# Binding an exposed strand and its neighbouring sheet on a CUB domain

An exposed β-strand poses a double chemical problem: its backbone offers hydrogen bonds only to a partner in the proper register, and that partner must also accommodate the side chains around it. On this target, a CUB domain-containing protein from the obscura group, those side chains mixed hydrophobic surface with lysines, arginines and glutamates.

Target sequence: MHITFEILSFLLLPILLARGEIQWNEDCNFEQSIDLGASFYFRSPNYPAQYQPETNCKLKAATNWANNQLELKCNIDIPKDKKGCINHRMVVITFVDSVENPKSTRVYCGKREFTETILDPKKYAQMYVEFTSNGNKTGKFACTVSNKGVK

Starting minibinder, 82 residues: DDDDDDVEIVIDFDNLKVNTKNSKNASLLAKALLALLKSFKRSSSKHHHHKKKKKKKGKKKSFDELMEKYIELIVKVLEEEQ

Computed backbone of the complex, before any changes:
Amino acid sequence: MHITFEILSFLLLPILLARGEIQWNEDCNFEQSIDLGASFYFRSPNYPAQYQPETNCKLKAATNWANNQLELKCNIDIPKDKKGCINHRMVVITFVDSVENPKSTRVYCGKREFTETILDPKKYAQMYVEFTSNGNKTGKFACTVSNKGVK
Amino acid sequence: DDDDDDVEIVIDFDNLKVNTKNSKNASLLAKALLALLKSFKRSSSKHHHHKKKKKKKGKKKSFDELMEKYIELIVKVLEEEQ
């Protein structure tokens, strides 16, 4: 282990690899396989208090069985600025089996309630949710993700 | 009364439809996103894991990197449609 060889590389590495990486908040970074009838919370840090500026969260959820409905039900209260949902947004992506089989994408911001579902009679339901925020404004959100079975 | 006024964009891949308040490039966006997802080279998206958590040394063709590119394209379109 020779720091002298790595000093030049270490100093240049941040410059060469600077690509706006998102810093994910560990309190709201989940990956869950959701059994029939189970539910999990996906909430902003400090909920019901507001999250701190530049909070970023993600959720990957999937059913363990085909023909099971995955439901995301959210109440959000996040900023909406003049550009709309660009600086503060919740993106919900649904797909079945894998991302090569996408079903929908929706982008939300502001103060609202919404429900997203995905169900396929032969494939596993999956969902990726990404919340990102940029700037000094704060907000909060609370979601429940559930496997509702067959409807 | 429209049910989509509380979302900025809605993309439906079964029908290749995009609902947004500025829909100039809506159909093109859906096709570009689908092409991006279809170009993702994974041998299998199944539960292919190695039992042991491996450290380091990996380069992983990352779901996370794909999602970053996917969402960045959406955001760029929203910025232009503004």
């Amino acid at each position: 282990m020779h720091i002298t060889f790595e000093i030049l590389s270490f100093l240049l590495l941040p410059i060469l690899l600077a690509r706006g990486e998102i810093q994910w908040n560990e309190d709201c970074n989940f990956e869950q396989s959701i059994d029939l009838g189970a539910s999990f919370y996906f909430r902003s840090p400090n909920y019901p208090a507001q999250y701190q500026p530049e909070t970023n969260c993600k959720l990957k959820a999937a059913t363990n069985w085909a023909n099971n409905q995955l439901e995301l039900k959210c109440n959000i209260d996040i900023p909406k600025d003049k550009k709309g949902c660009i600086n503060h947004r919740m993106v919900v992506i649904t797909f079945v089996d894998s991302v090569e089989n996408p079903k929908s994408t929706r982008v939300y911001c502001g103060k609202r309630e919404f429900t997203e579902t995905i169900l396929d009679p032969k494939k596993y339901a999956q969902m990726y949710v990404e919340f990102t925020s940029n700037g000094n404004k704060t907000g909060k959100f609370a979601c429940t993700v559930s496997n509702k079975g067959v409807k | 009364d429209d049910d989509d006024d509380d979302v900025e964009i809605v993309i439906d891949f079964d029908n290749l439809k995009v609902n947004t308040k500025n829909s100039k490039n809506a159909s093109l966006l859906a096709k570009a996103l689908l092409a991006l997802l279809k170009s993702f080279k994974r041998s299998s998206s199944k539960h292919h894991h190695h039992k042991k958590k491996k450290k380091k040394k990996g380069k992983k063709k990352s779901f996370d990197e794909l999602m970053e590119k996917y969402i960045e394209l959406i955001v760029k379109v929203l910025e232009e449609e503004q």

All structures were computed, and the effect of each mutation was inferred from the predicted interface rather than measured.

In the starting model, the binder's strand and the loop after it paired with the backbone of target Val107, Thr105 and Lys103. The binder's first helix met the target loop around Pro102, and its third helix lay across the sheet bearing target Val91, Ile93 and Tyr128. Each mutant was made from the running best, initially this design, and compared with it.

## The N-terminal loop, the strand and the first helix

D6I was probably a neutral change for predicted binding and was not kept. Binder Asp6, in the acidic N-terminal loop, had rested against target Arg112, whereas isoleucine lay against target Cys109. Giving up a charge for a hydrophobic contact appeared to be an even trade.

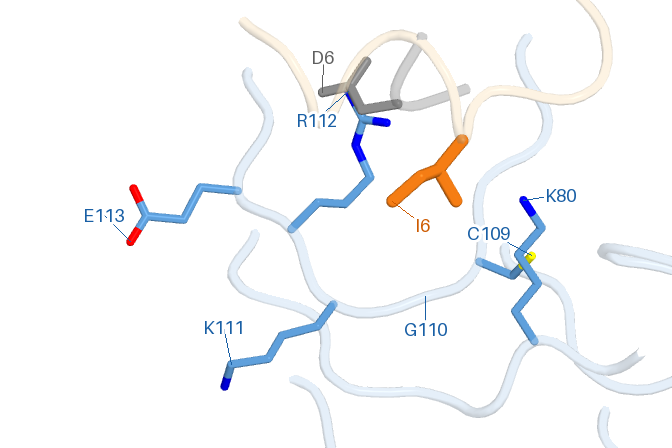
D6I near target Cys109 and Arg112, with the old side chain in gray, the new one in orange and target residues in blue. Only one of the repeated predictions is pictured each time, with dashes for its possible hydrogen bonds; some don't hold up in repeat predictions, and the text doesn't count them.

With D5S, the predicted interaction was undisturbed, and the starting design remained the running best. Binder Asp5 had only grazed target Arg112, and serine was similarly marginal beside target Lys80. Binder Asp6 also came away from target Arg112, suggesting that this packing contributed little.

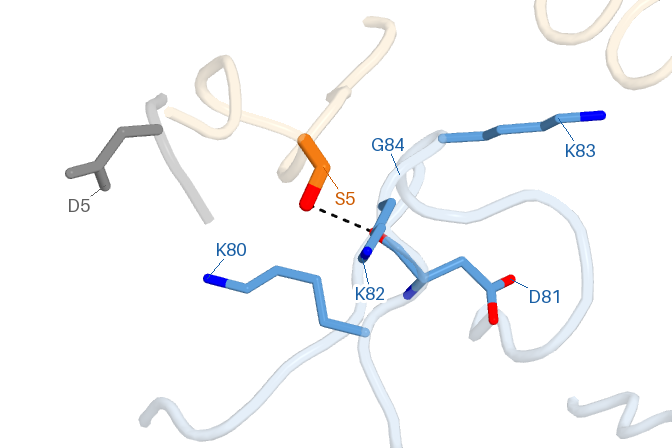
D5S near target Lys80 to Gly84, with the old binder superimposed on the new pose.

E8R likely made the modelled binding neither tighter nor looser, and was set aside. Binder Glu8, in the strand, had touched target Cys85 and Val107 and paired with the Val107 backbone. Arginine instead lay on target Tyr108, near the like charge of Arg112. New packing, both there and between binder Leu78 and target Ile86, may have offset the losses.

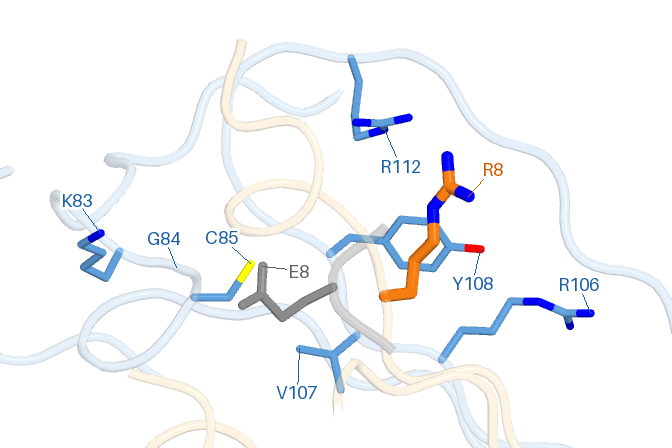
E8R among target Cys85, Val107, Tyr108 and Arg112.

L34V probably gave a worse binder, by prediction, so leucine stayed. From the first helix, binder Leu34 had reached target Pro102, while valine made no consistent target contact. Being a carbon shorter, it presumably could not span the gap to the proline ring. Added packing of binder Phe40 against target Glu100 did not compensate.

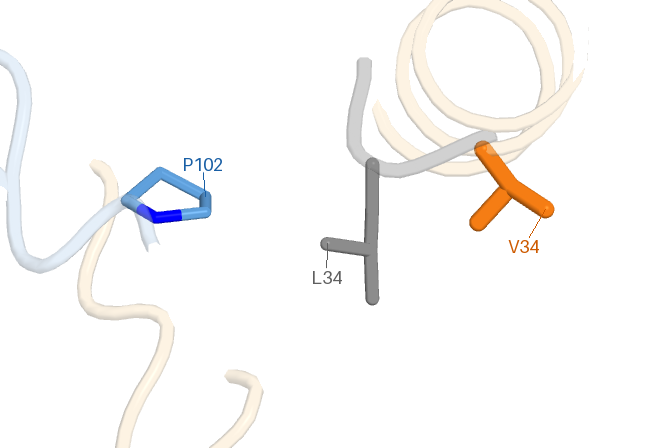
L34V opposite target Pro102.

Due to V7P, the predicted interaction was reinforced, and this mutant became the running best. Binder Val7, just ahead of the strand, had contacted target Tyr108; proline kept that contact and also reached target Arg106. Further along, binder Phe13 gained contact with target Ser104. Proline restricts its own backbone, so it may have steadied the entry to the strand as well as fitting the surface more closely.

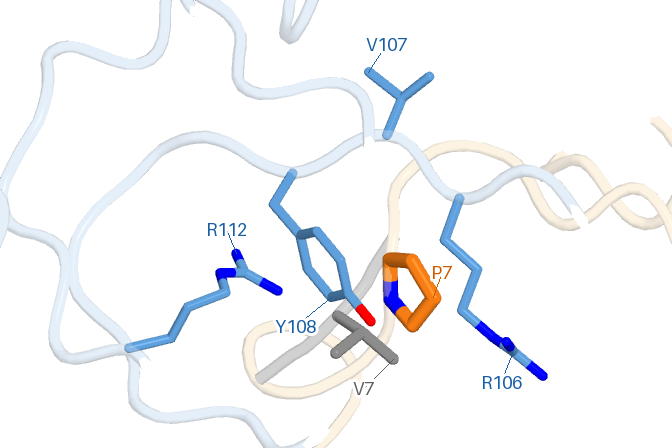
V7P beside target Arg106 and Tyr108.

## The helices and the edge of the site

M67I likely made the binder far looser than the running best in the prediction, and was dropped. Binder Met67, in the third helix, had lain against target Tyr128. Isoleucine touched both Tyr128 and target Val99, but binder Leu34 left target Pro102 and binder Lys38 lost its hydrogen bond to the backbone of target Glu100. A β-branched residue in place of flexible methionine may have changed how the helices sat on the target.

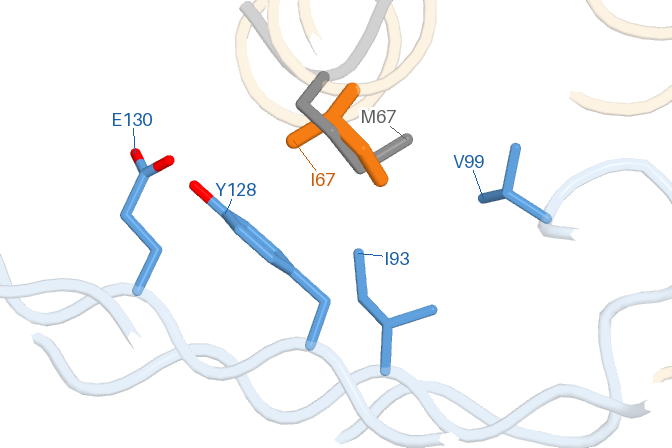
M67I among target Ile93, Val99, Tyr128 and Glu130.

S44M was probably neutral for computed binding and was not carried forward. Neither serine nor methionine at this position in the binder's second helix held a steady contact with the target, so the added hydrophobic surface apparently had nothing to cover.

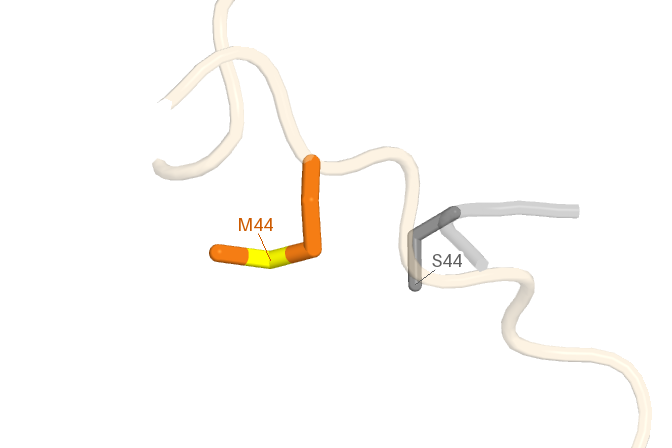
S44M, with the old binder superimposed on the new pose and no target residue near enough to draw.

D5G left the predicted interaction undisturbed, and aspartate was retained. In the running best, binder Asp5 made a backbone hydrogen bond to target Arg112, whereas glycine only brushed target Tyr108 and Arg112. A salt bridge formed between binder Asp3 and target Lys80, while that between binder Asp64 and target Lys58 disappeared. These peripheral polar contacts seemed interchangeable.

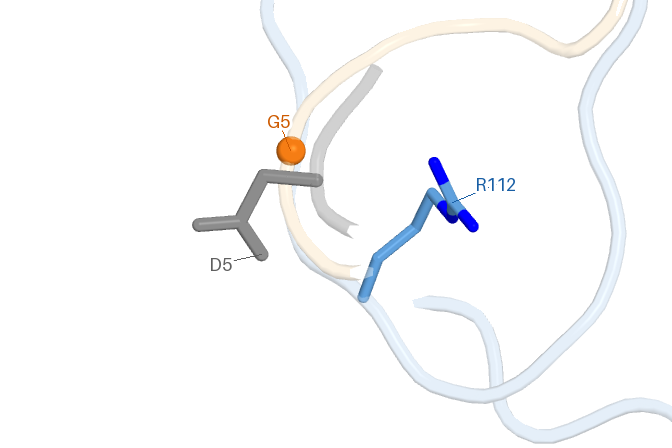
D5G beside target Arg112.

F63D was predicted to make a far looser binder than the running best and was rejected. Binder Phe63, in the third helix, had nestled among target Lys60, Val99 and Tyr128. Aspartate kept only the Val99 contact and brought a negative charge close to target Glu100. New salt bridges, including one from binder Asp64 to target Lys60, did not rescue it. Lost aromatic packing and charge repulsion plausibly both contributed.

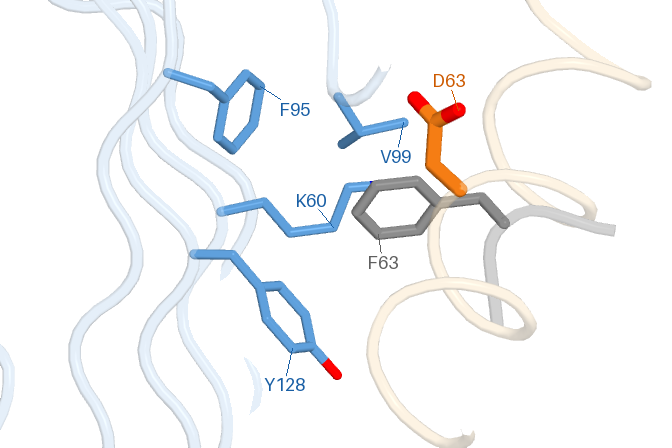
F63D among target Lys60, Phe95, Val99 and Tyr128.

## The paired strand and the nearby loops

I9L probably gave a better binder, as modelled, and it joined V7P in the running best. Both residues paired with the backbone of target Val107 and packed against it. The difference appeared next door, where binder Glu8 gained packing against target Gly84 and a hydrogen bond to the backbone of target Cys85. Moving the side-chain branch away from the backbone may have let the strand settle toward that target loop.

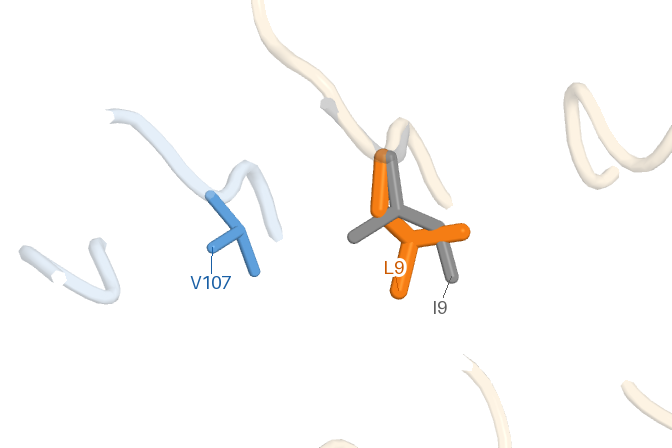
I9L against target Val107.

Due to F13W, the predicted interaction was severely undermined, and phenylalanine was kept. Binder Phe13, just past the strand, had covered target Pro102, Lys103 and Ser104 and bonded to the Lys103 backbone. Tryptophan preserved all of this and added a hydrogen bond to target Thr105. However, binder Leu34, Lys38 and Tyr70 lost their respective contacts with target Pro102, Glu100 and Ile93. The larger ring probably gained its local bond at the cost of crowding the helices.

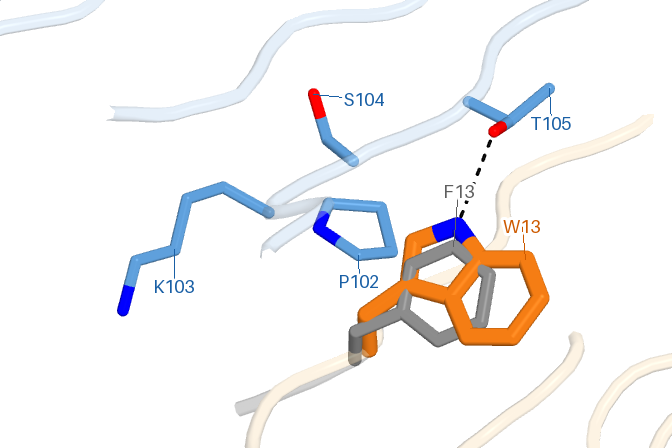
F13W along target Pro102, Lys103, Ser104 and Thr105.

K41R likely left predicted binding neither tighter nor looser, and was not adopted. Binder Lys41, in a loop, had scarcely reached target Glu100, while arginine lay against it and formed a salt bridge. Surface ion pairs compete with water, which could explain why the closer contact brought no clear benefit.

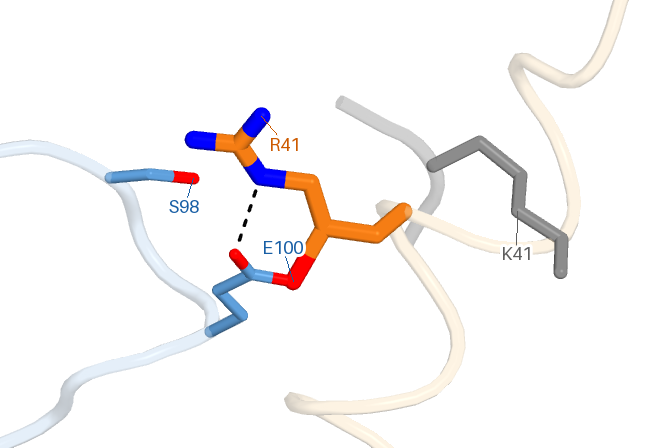
K41R near target Ser98 and Glu100, with the old binder superimposed on the new pose.

D14E was probably a neutral change in the model, so the running best stood. Binder Asp14, in the loop after the strand, already formed a salt bridge with target Lys103. Glutamate kept the bridge and added packing against the same lysine. Either length of acidic side chain seemed able to meet this flexible partner.

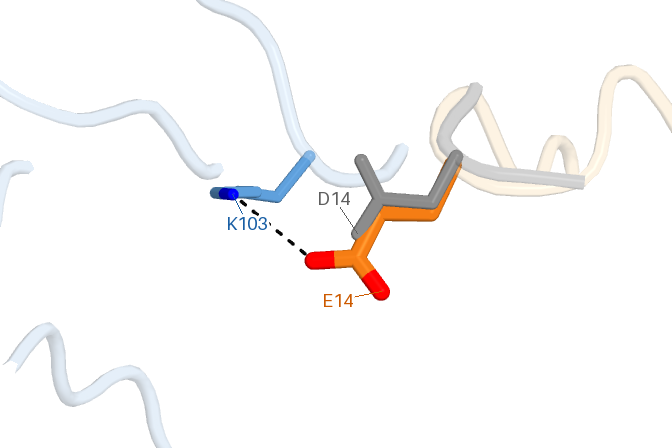
D14E beside target Lys103, with the old binder superimposed on the new pose.

Under F40Y, the computed interaction was essentially unchanged, and the mutation was left out. Binder Phe40, in the loop after the first helix, had leaned on target Val99; tyrosine did so too and extended to target Glu100. The shared ring presumably did the same work, with little help from the hydroxyl.

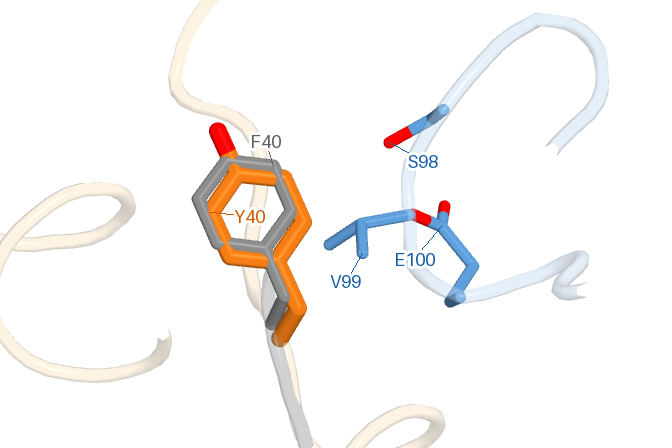
F40Y near target Ser98, Val99 and Glu100, with the old binder superimposed on the new pose.

I11V was expected to bind about as tightly as the running best and was not retained. Like binder Ile11, valine paired with the backbone of target Thr105 and packed against it. Both residues are β-branched and suit a strand. Binder Ile74 now also reached Thr105, perhaps making up for the missing carbon.

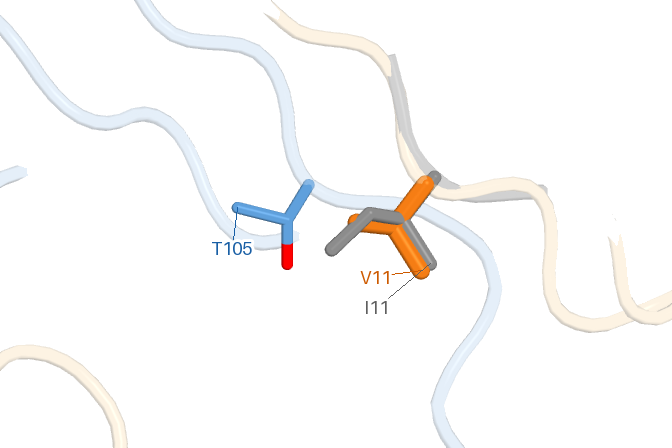
I11V against target Thr105.

## The third helix on the target's sheet

M67R probably gave a far worse binder, by prediction, and was discarded. Arginine preserved binder Met67's contact with target Tyr128 and added a salt bridge to target Glu130. Yet binder Glu8 lost its hold on target Gly84 and Cys85, and binder Leu34 left target Pro102. Since hydrophobic isoleucine had also fared badly, charge alone was an unlikely explanation. The position seemed to favor methionine's combination of a slim, unbranched shape and no charge.

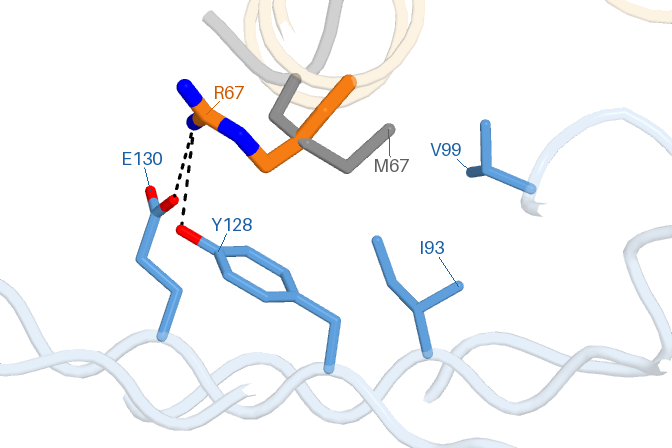
M67R among target Ile93, Val99, Tyr128 and Glu130.

Due to Y70L, the predicted interaction was greatly weakened, so tyrosine remained. Binder Tyr70 had spanned target Ile93 and Thr105 and hydrogen-bonded to the threonine, whereas leucine reached only Ile93. Binder Leu34 and Lys38 again lost their contacts with the target loop. Tyrosine probably braced the third helix against the target's exposed strand, although this mutant could not separate the role of the ring from that of the hydroxyl.

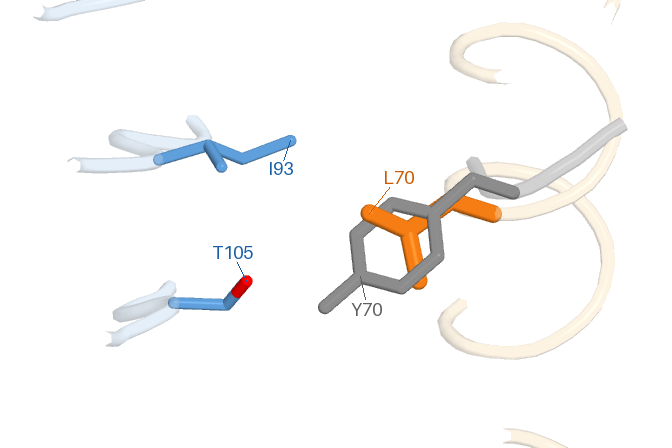
Y70L beside target Ile93 and Thr105.

## The interface as a whole

The best design overall carried V7P and I9L, and was predicted to bind far better than the starting design, with a confidently modelled interface.

Final sequence: DDDDDDPELVIDFDNLKVNTKNSKNASLLAKALLALLKSFKRSSSKHHHHKKKKKKKGKKKSFDELMEKYIELIVKVLEEEQ

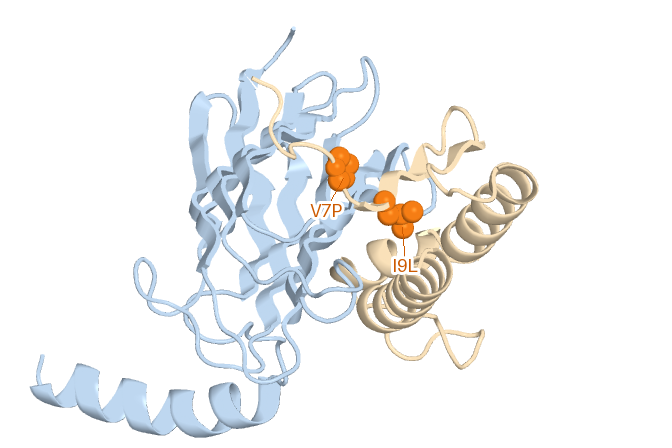
The final complex, with the target in pale blue, the binder in pale orange and the side chains from V7P and I9L as orange spheres.

The predictions favored a binder whose backbone paired with target Val107, Thr105 and Lys103 through positions 8, 9, 11 and 13. The gains came at the start of that segment, from proline at binder position 7, against target Arg106 and Tyr108, and leucine at position 9, against target Val107. Binder position 11 accepted either isoleucine or valine.

Around the strand, the predictions favored closely fitted hydrophobic and aromatic side chains. Binder Phe13 and Leu34 covered target Pro102, binder Phe63 and Met67 met target Tyr128, and binder Tyr70 bridged target Ile93 and Thr105. The contact between Leu34 and Pro102 was a useful warning sign, since it vanished in most of the mutants predicted to bind worse, even when the mutation lay elsewhere.

The substitutions tried at binder positions 5, 6, 8, 14, 40, 41 and 44 made little predicted difference, and a new salt bridge or hydrogen bond was no assurance of a gain. What the predictions argued against was a larger ring at position 13, a shorter side chain at 34, an acid at 63, a β-branched or positively charged residue at 67, and a smaller aliphatic residue in place of the tyrosine at 70.